# Mutating an antibody Fv against Mini-ribonuclease 3

The target was Mini-ribonuclease 3 from Candidatus Borkfalkia: MEEEKARRLNPVVLAFIGDAAYSLYIREKLVFASDYKTGTLQKLSSASVSAKGQAALLKNIEAKFTDTEREIFLRGRNAKKPTKSKNATVAEYNLSTGFEAVVGYLYLTGAYARLDDLLSEEQDEVRG

The starting Fv, with heavy (H:) and light (L:) chains each numbered sequentially: VH: QVQLQQSRAELARPGASVKMSCKASGYNFTSSAMQWVKQRPGQALEWIGYIPIYKGETKNNQKFKDKATLTADKSSSTAYMQLSSLTSDDSAVYYCARNFSIFDYWGQGTTLTVSS VL: DIVLTQSPAILSVTPGDSVSLSCRASQSIDIDLHWYQQRSHESPRLLITYIEILDSGIPSRFSGNGSGTDFTLNINSVETEDFGMYFCQQSSSHPYTFGGGTKLEIK

Backbone model:
């Protein structure tokens, strides 16, 4: 998808895509790291992809956002939302929606290398 | 364990400059930001500015624009703050603190005393 | 600049009391309000982010609430280790600003 088109999407729609993309990223990472049974994989992935898990992750990646990514994050965080998460505070849900909007944007525009750099837990050098 | 170790107390004369350090360990220094905060005795904390380590592009409180210069050395995981043209109003404890919008880990503080 | 006004300036209590500390912003700051504790002769310590999210390792007797311009830090059943200064901080716009603090002291 072209960047301009993706930027004009409703940030909640971006977060809809980002939820799935981030869930896939986490599942792939867990499968790659170990030979866990599916029940264990489901438990470990659920903690990471939850609104609470995403809000905690945000502390570590917020400084890495580009200006465009920060703009999308704030739009998603501050967007009026039709539903609430049952297992997260309003603040956690809002933060997670902002984070997932960024993930959704990068996924839809094909910026997979940038997405991997953003989500990497290892030391990141300036690569672009 | 995240740890921010600040340099020793400084004694300086008016008009001089000092450079303080904040050495980080226990986390990914390059993917974070370093904040600097001033605290005079019995007064509120004042935000000086921050440096996003990977970009190096600083943002300063306008009040400190010509007073404080923020830099970082990725290879030593150390952030620096230089204070110039010192006056007695610069006498304070200065903290470094980790991260971009919140201050989740703090150094122990560096006391600066500026006297004749 | 966004001014954060904390009240009361001093709060004298007995351990076991429950207290609420107020922070008021001069304009709306959305959820960008954070709370810190500073014990005597120590560095500040993060307690709560984004109005209500407890930082890791912070006791559940601490809680936060509020919206927009009016925010509250609650301490349910104060313990002797809780005495000290409490500051709010906003990250909604530059410059980031701190409140003047509330001193929680033993009665």
């Amino acid at each position: 998808m072209e960047e301009e088109k993706a930027r004009r999407l409703n940030p909640v729609v971006l977060a809809f895509i980002g939820d799935a993309a981030y869930s896939l990223y986490i599942r792939e990472k867990l499968v790659f790291a170990s030979d866990y049974k599916t029940g264990t994989l489901q438990k470990l992935s659920s903690a990471s992809v939850s609104a609470k898990g995403q809000a905690a992750l945000l502390k570590n990646i917020e400084a890495k956002f580009t200006d465009t990514e920060r703009e999308i994050f704030l739009r998603g965080r501050n967007a009026k939302k039709p539903t609430k998460s049952k297992n997260a505070t309003v603040a956690e849900y809002n933060l997670s929606t902002g984070f997932e909007a960024v993930v959704g944007y990068l996924y839809l525009t094909g910026a997979y290398a940038r997405l991997d750099d953003l989500l990497s837990e290892e030391q990141d050098e300036v690569r672009g | 364990q995240v740890q921010l170790q600040q340099s020793r107390a400084e004694l300086a004369r008016p008009g001089a400059s000092v450079k303080m350090s904040c050495k980080a360990s226990g986390y990914n220094f390059t993917s974070s930001a370093m904040q600097w905060v001033k605290q005079r005795p019995g007064q509120a904390l004042e935000w000086i500015g921050y440096i996003p380590i990977y970009k190096g592009e600083t943002k300063n409180n306008q009040k400190f624009k010509d007073k404080a210069t923020l830099t970082a050395d990725k290879s030593s995981s150390t952030a620096y703050m230089q204070l110039s043209s010192l006056t007695s109003d610069d006498s304070a404890v200065y903290y470094c603190a980790r991260n971009f919008s919140i201050f989740d880990y703090w150094g122990q503080g560096t006391t600066l005393t500026v006297s004749s | 600049d966004i001014v954060l006004t904390q009240s009361p300036a001093i709060l004298s209590v007995t351990p076991g009391d429950s207290v609420s500390l107020s922070c008021r912003a001069s304009q709306s700051i959305d959820i960008d309000l954070h709370w810190y504790q500073q014990r005597s002769h120590e560095s500040p310590r993060l307690l709560i982010t984004y109005i209500e999210i407890l930082d890791s390792g912070i006791p559940s007797r601490f809680s936060g609430n509020g919206s927009g311009t009016d925010f509250t830090l609650n301490i349910n059943s104060v313990e002797t280790e809780d005495f000290g200064m409490y500051f709010c901080q906003q990250s909604s716009s530059h410059p980031y600003t701190f409140g003047g603090g509330t001193k929680l002291e033993i009665k």

All structures and binding outcomes here were predicted by computation, and none was measured.

## H:Asn99Gln

In the starting design, which served as the first template, H:Asn99 in CDR-H3 hydrogen-bonded to the backbone of target Lys59. Placed in that template, H:Asn99Gln appeared highly unfavorable to predicted binding.

The candidate could not be positioned reliably on the target. Glutamine keeps the amide but adds a methylene, and since a backbone partner has little freedom to adjust, the extra length may have spoiled the fit.

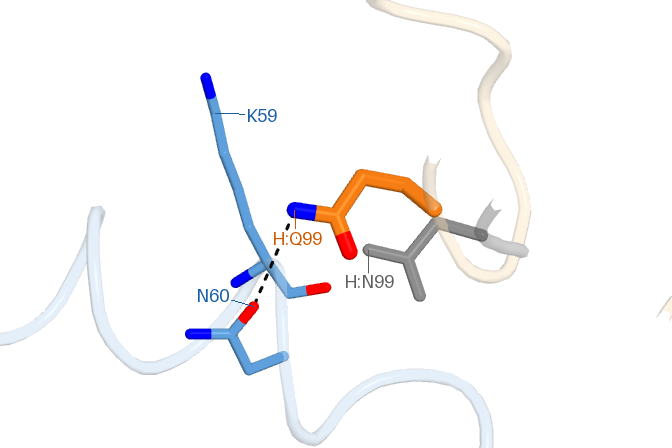
H:Asn99Gln near target Lys59 and Asn60, with the old side chain gray, the new one orange and target residues blue. Each close-up shows one of several predicted models, with close polar atoms joined by dashes; some don't hold up in repeat predictions, and the text doesn't count them.

## H:Thr30Arg

H:Thr30 in CDR-H1 had no consistent contact with the target. With H:Thr30Arg, predicted affinity came back essentially flat, and the template stayed.

The arginine only grazed target Asp124 and Glu125. The charges were complementary, but a loose encounter near a chain end, probably exposed to water, tends to be worth little.

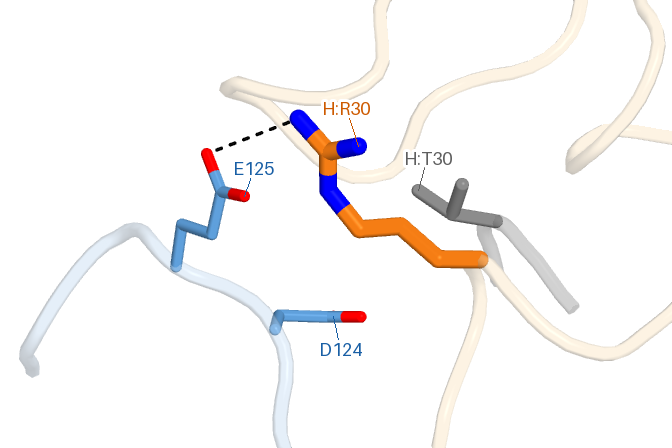
H:Thr30Arg beside target Asp124 and Glu125.

## H:Tyr54Phe + H:Asp104Glu

H:Tyr54 in CDR-H2 made no lasting target contact, while H:Asp104 in CDR-H3 brushed target Lys59. As far as modelled binding went, the pair was severely detrimental and was dropped.

No dependable binding arrangement emerged. Losing a hydroxyl or lengthening an acid might have disturbed the loops, but such sparse contacts did not explain the result, and neither mutation could be blamed alone.

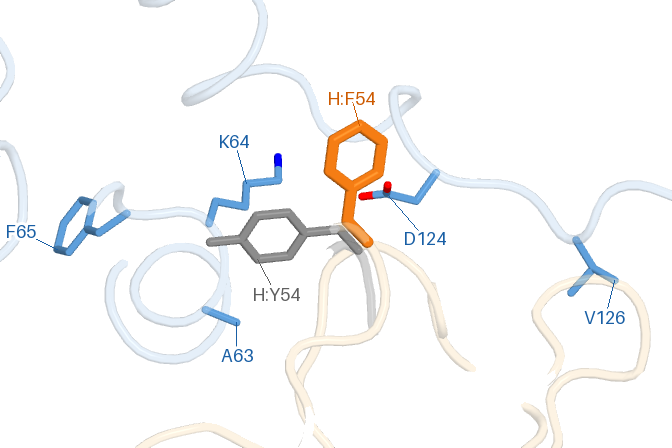
H:Tyr54Phe with target Ala63, Lys64, Phe65, Asp124 and Val126.

## L:Ile31Lys + L:Tyr50Ile

L:Ile31 in CDR-L1 rested against target Arg77, Ala91 and Leu95, and L:Tyr50 in CDR-L2 also leaned on Leu95. With both mutations, the modelled complex seemed far more loosely bound, so the template was retained.

The model left the Fv's placement uncertain. Lysine would bring a positive charge toward target Arg77 and a greasy patch, while isoleucine would cover less of Leu95 than a ring. Either could have done the damage.

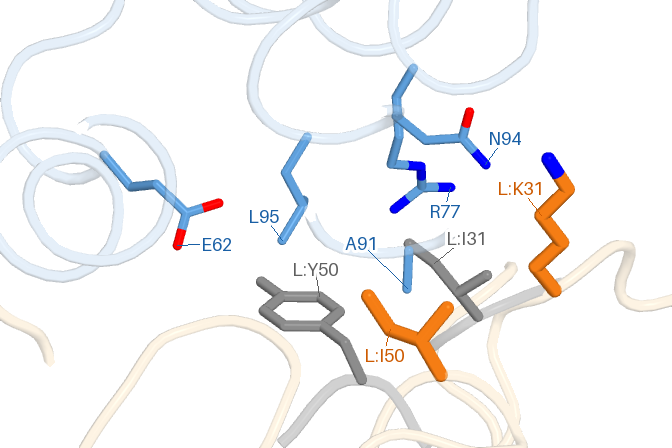
L:Ile31Lys + L:Tyr50Ile around target Glu62, Arg77, Ala91, Asn94 and Leu95.

## L:Glu52Val + L:Ile53Pro

In CDR-L2, L:Glu52 lay against target Thr89 and Ala91 and hydrogen-bonded to the Ala91 backbone, while L:Ile53 touched target Ala91 and Glu92. Swapping in valine and proline produced a much weaker predicted binder, which was set aside.

No convincing complex was found. Valine has no side-chain hydrogen-bond acceptor and proline restricts the backbone, so both were plausible causes.

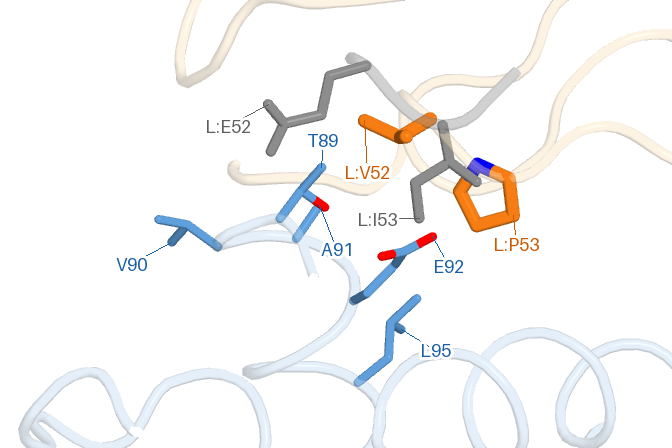
L:Glu52Val + L:Ile53Pro facing target Thr89, Val90, Ala91, Glu92 and Leu95.

## H:Ser31Arg

H:Ser31 in CDR-H1 sat against target Lys64. In the template, H:Ser31Arg looked strongly unfavorable to computed binding and was not kept.

Its position on the target was unresolved. A bulky cation replacing a small residue beside a lysine could have caused both crowding and repulsion.

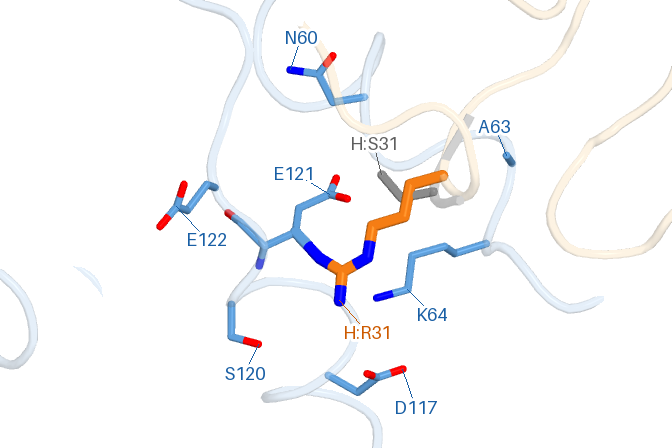
H:Ser31Arg among target Asn60, Ala63, Lys64, Asp117, Ser120, Glu121 and Glu122.

## H:Lys55Tyr + L:Asp55Glu

H:Lys55 in CDR-H2 only skimmed target Asp67, and L:Asp55 in CDR-L2 formed a salt bridge with target Lys59. Predicted affinity went up with this pair, and the candidate became the template.

H:Tyr55 settled against target Lys64 and hydrogen-bonded to its backbone, while L:Glu55 preserved the Lys59 salt bridge. Tyrosine suits a lysine neighbor, offering a flat face for its methylenes without adding positive charge. The new contacts made it a tempting explanation, but the mutations were never tested separately.

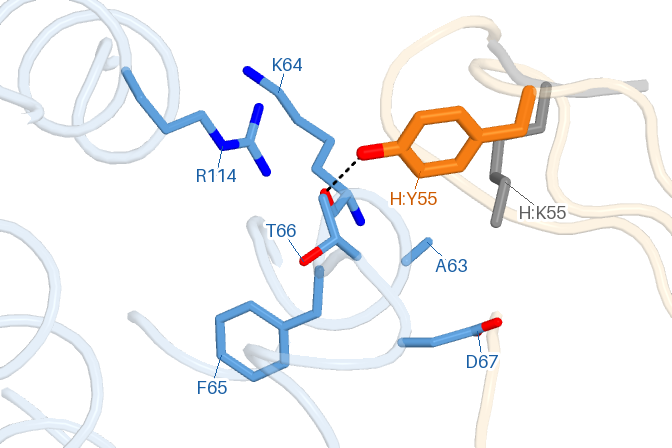
H:Lys55Tyr with target Ala63, Lys64, Phe65, Thr66, Asp67 and Arg114.

## L:Asp32Leu

L:Asp32 in CDR-L1 formed a salt bridge with target Arg77. For predicted binding, L:Asp32Leu was very detrimental, and the aspartate stayed.

The candidate had no trustworthy bound structure. Leucine is similar in shape but uncharged, which suggested that Arg77 needed its counter-charge.

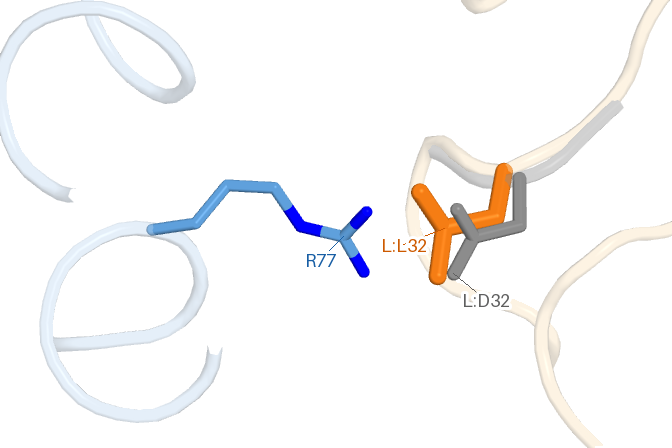
L:Asp32Leu next to target Arg77, with the variant laid onto the earlier design's pose.

## H:Tyr27Leu + H:Ser101Gly

H:Tyr27 in CDR-H1 had no regular target partner, whereas H:Ser101 in CDR-H3 hydrogen-bonded to target Glu62. With these mutations, the complex seemed more loosely bound in the model, leaving the template unchanged.

H:Leu27 just reached target Glu125, H:Gly101 held no contact, and L:Ile31 lost touch with target Leu95. The missing serine hydroxyl was a plausible cause, though removing the ring at H:27 could also have shifted the loops.

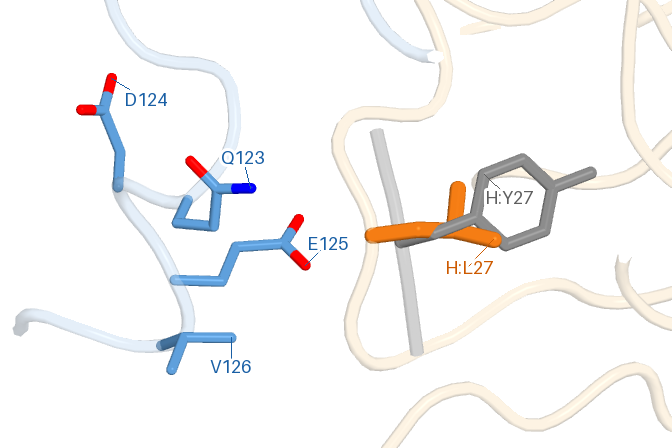
H:Tyr27Leu near target Gln123, Asp124, Glu125 and Val126.

## L:Ile31Met

The template's L:Ile31 contacted target Arg77, Ala91 and Leu95. Swapping in methionine gave a stronger predicted binder, which was carried forward as the template.

L:Met31 kept those partners and added target Asn94. Its longer, unbranched side chain probably followed the helical surface more closely. The lysine tried earlier was also long and flexible but carried a charge, so neutrality may have mattered, although that candidate included a second mutation.

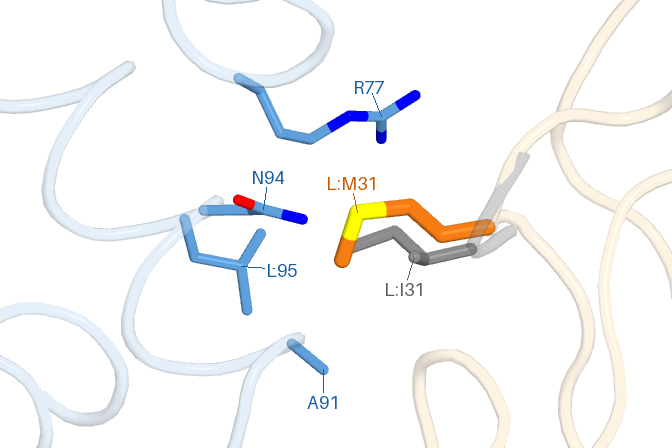
L:Ile31Met against target Arg77, Ala91, Asn94 and Leu95.

## H:Phe100Asp + H:Ile102Asp

In CDR-H3, H:Phe100 lay across target Glu62, Ala63 and Arg70, and H:Ile102 nestled against target Lys59. Introduced together, the aspartates appeared unfavorable to predicted binding and were discarded.

Both made salt bridges, H:Asp100 with target Arg70 and H:Asp102 with Lys59. However, H:Asp100 also pressed against the like-charged Glu62 and lost the Ala63 contact. The new ion pairs apparently failed to repay that repulsion, the lost nonpolar packing and the cost of stripping water from two acids.

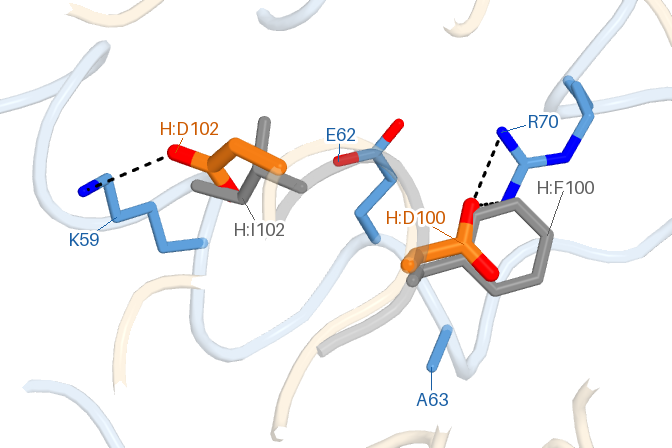
H:Phe100Asp + H:Ile102Asp with target Lys59, Glu62, Ala63 and Arg70.

## L:Glu52Asn

By now, L:Glu52 touched target Thr89 and Ala91 and hydrogen-bonded to the backbones of both Val90 and Ala91. Computed affinity went down with L:Glu52Asn, so glutamate was retained.

The asparagine made only glancing contact with Thr89 and Ala91, and the hydrogen bonds disappeared. These target residues sit where a loop enters a helix, a place where free backbone NH groups often welcome a carboxylate. Asparagine, like the earlier valine, probably lacked the reach and charge.

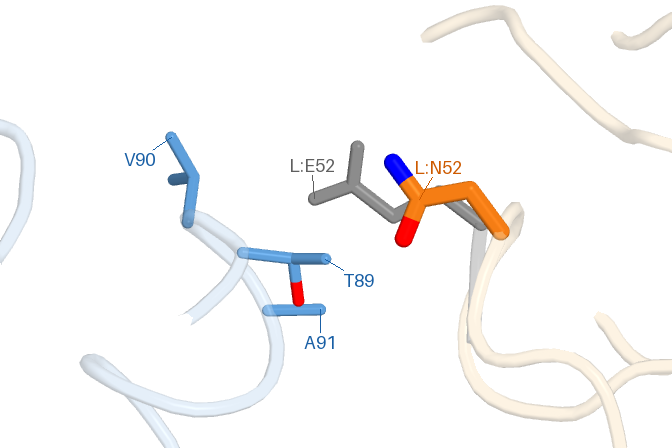
L:Glu52Asn beside target Thr89, Val90 and Ala91.

## L:Ile53Lys

L:Ile53 sat against target Ala91 and Glu92. As far as predicted binding was concerned, L:Ile53Lys was sharply detrimental and was rejected.

The modelling did not settle on a reliable complex, despite the chance of pairing with Glu92. Isoleucine's branched, nonpolar bulk probably mattered more, which would also fit the earlier proline result.

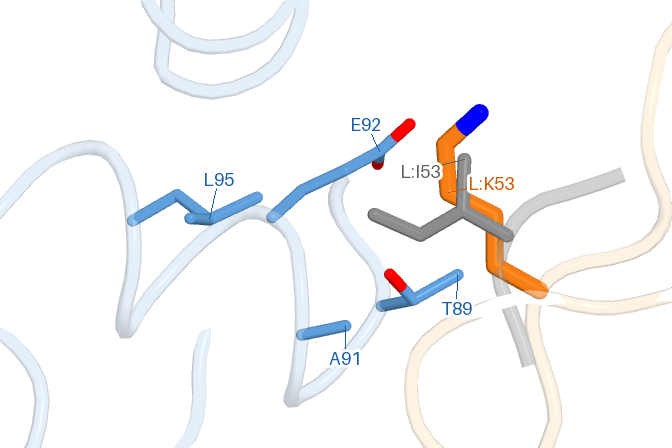
L:Ile53Lys near target Thr89, Ala91, Glu92 and Leu95.

## H:Tyr54Leu

In this template, H:Tyr54 rested on target Lys64 and hydrogen-bonded to target Asp117, contacts it had lacked at the start. With H:Tyr54Leu, the predicted complex seemed much more loosely bound, so tyrosine stayed.

Leucine merely brushed target Glu122, and the neighboring H:Tyr55 lost its hydrogen bond to the Lys64 backbone. The two tyrosines thus appeared to work together. Both replacements tried at H:54 lacked the hydroxyl, though the phenylalanine candidate had another mutation and predated the Asp117 bond.

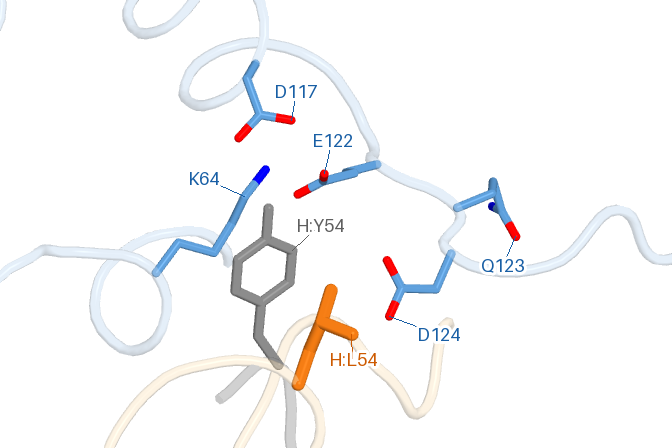
H:Tyr54Leu with target Lys64, Asp117, Glu122, Gln123 and Asp124.

## The final design and what the target favored

The best design overall carried H:Lys55Tyr + L:Asp55Glu + L:Ile31Met. It was predicted to bind far better than the start, with a confidently modelled interface.

Its sequence was: VH: QVQLQQSRAELARPGASVKMSCKASGYNFTSSAMQWVKQRPGQALEWIGYIPIYYGETKNNQKFKDKATLTADKSSSTAYMQLSSLTSDDSAVYYCARNFSIFDYWGQGTTLTVSS VL: DIVLTQSPAILSVTPGDSVSLSCRASQSIDMDLHWYQQRSHESPRLLITYIEILESGIPSRFSGNGSGTDFTLNINSVETEDFGMYFCQQSSSHPYTFGGGTKLEIK

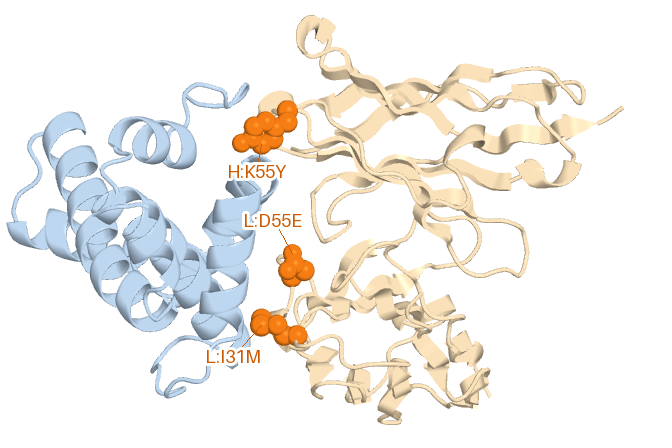
The whole final complex, with the target pale blue, the binder pale orange and side chains that differ from the start as orange spheres.

On the heavy chain, the predictions favored tyrosines at H:54 and H:55 around target Lys64, with small H:Ser31 alongside. Across the target helix from Lys59 to Ala63, they favored nonpolar H:Phe100 and H:Ile102 and a hydroxyl at H:101 for Glu62. Asparagine was preferred to glutamine at H:99, although its initial hydrogen bond was not among the final contacts.

On the light chain, they favored neutral packing around target Ala91 and Leu95 from L:Met31, L:Tyr50 and L:Ile53. Acids fitted where they had a definite partner: L:Asp32 for target Arg77, L:Glu55 for Lys59, and L:Glu52 for the backbone of Val90 and Ala91.

The predictions argued against removing those hydrogen bonds and salt bridges, crowding target Lys64 with a cation, or trading nonpolar packing for charge just because an opposite charge lay nearby.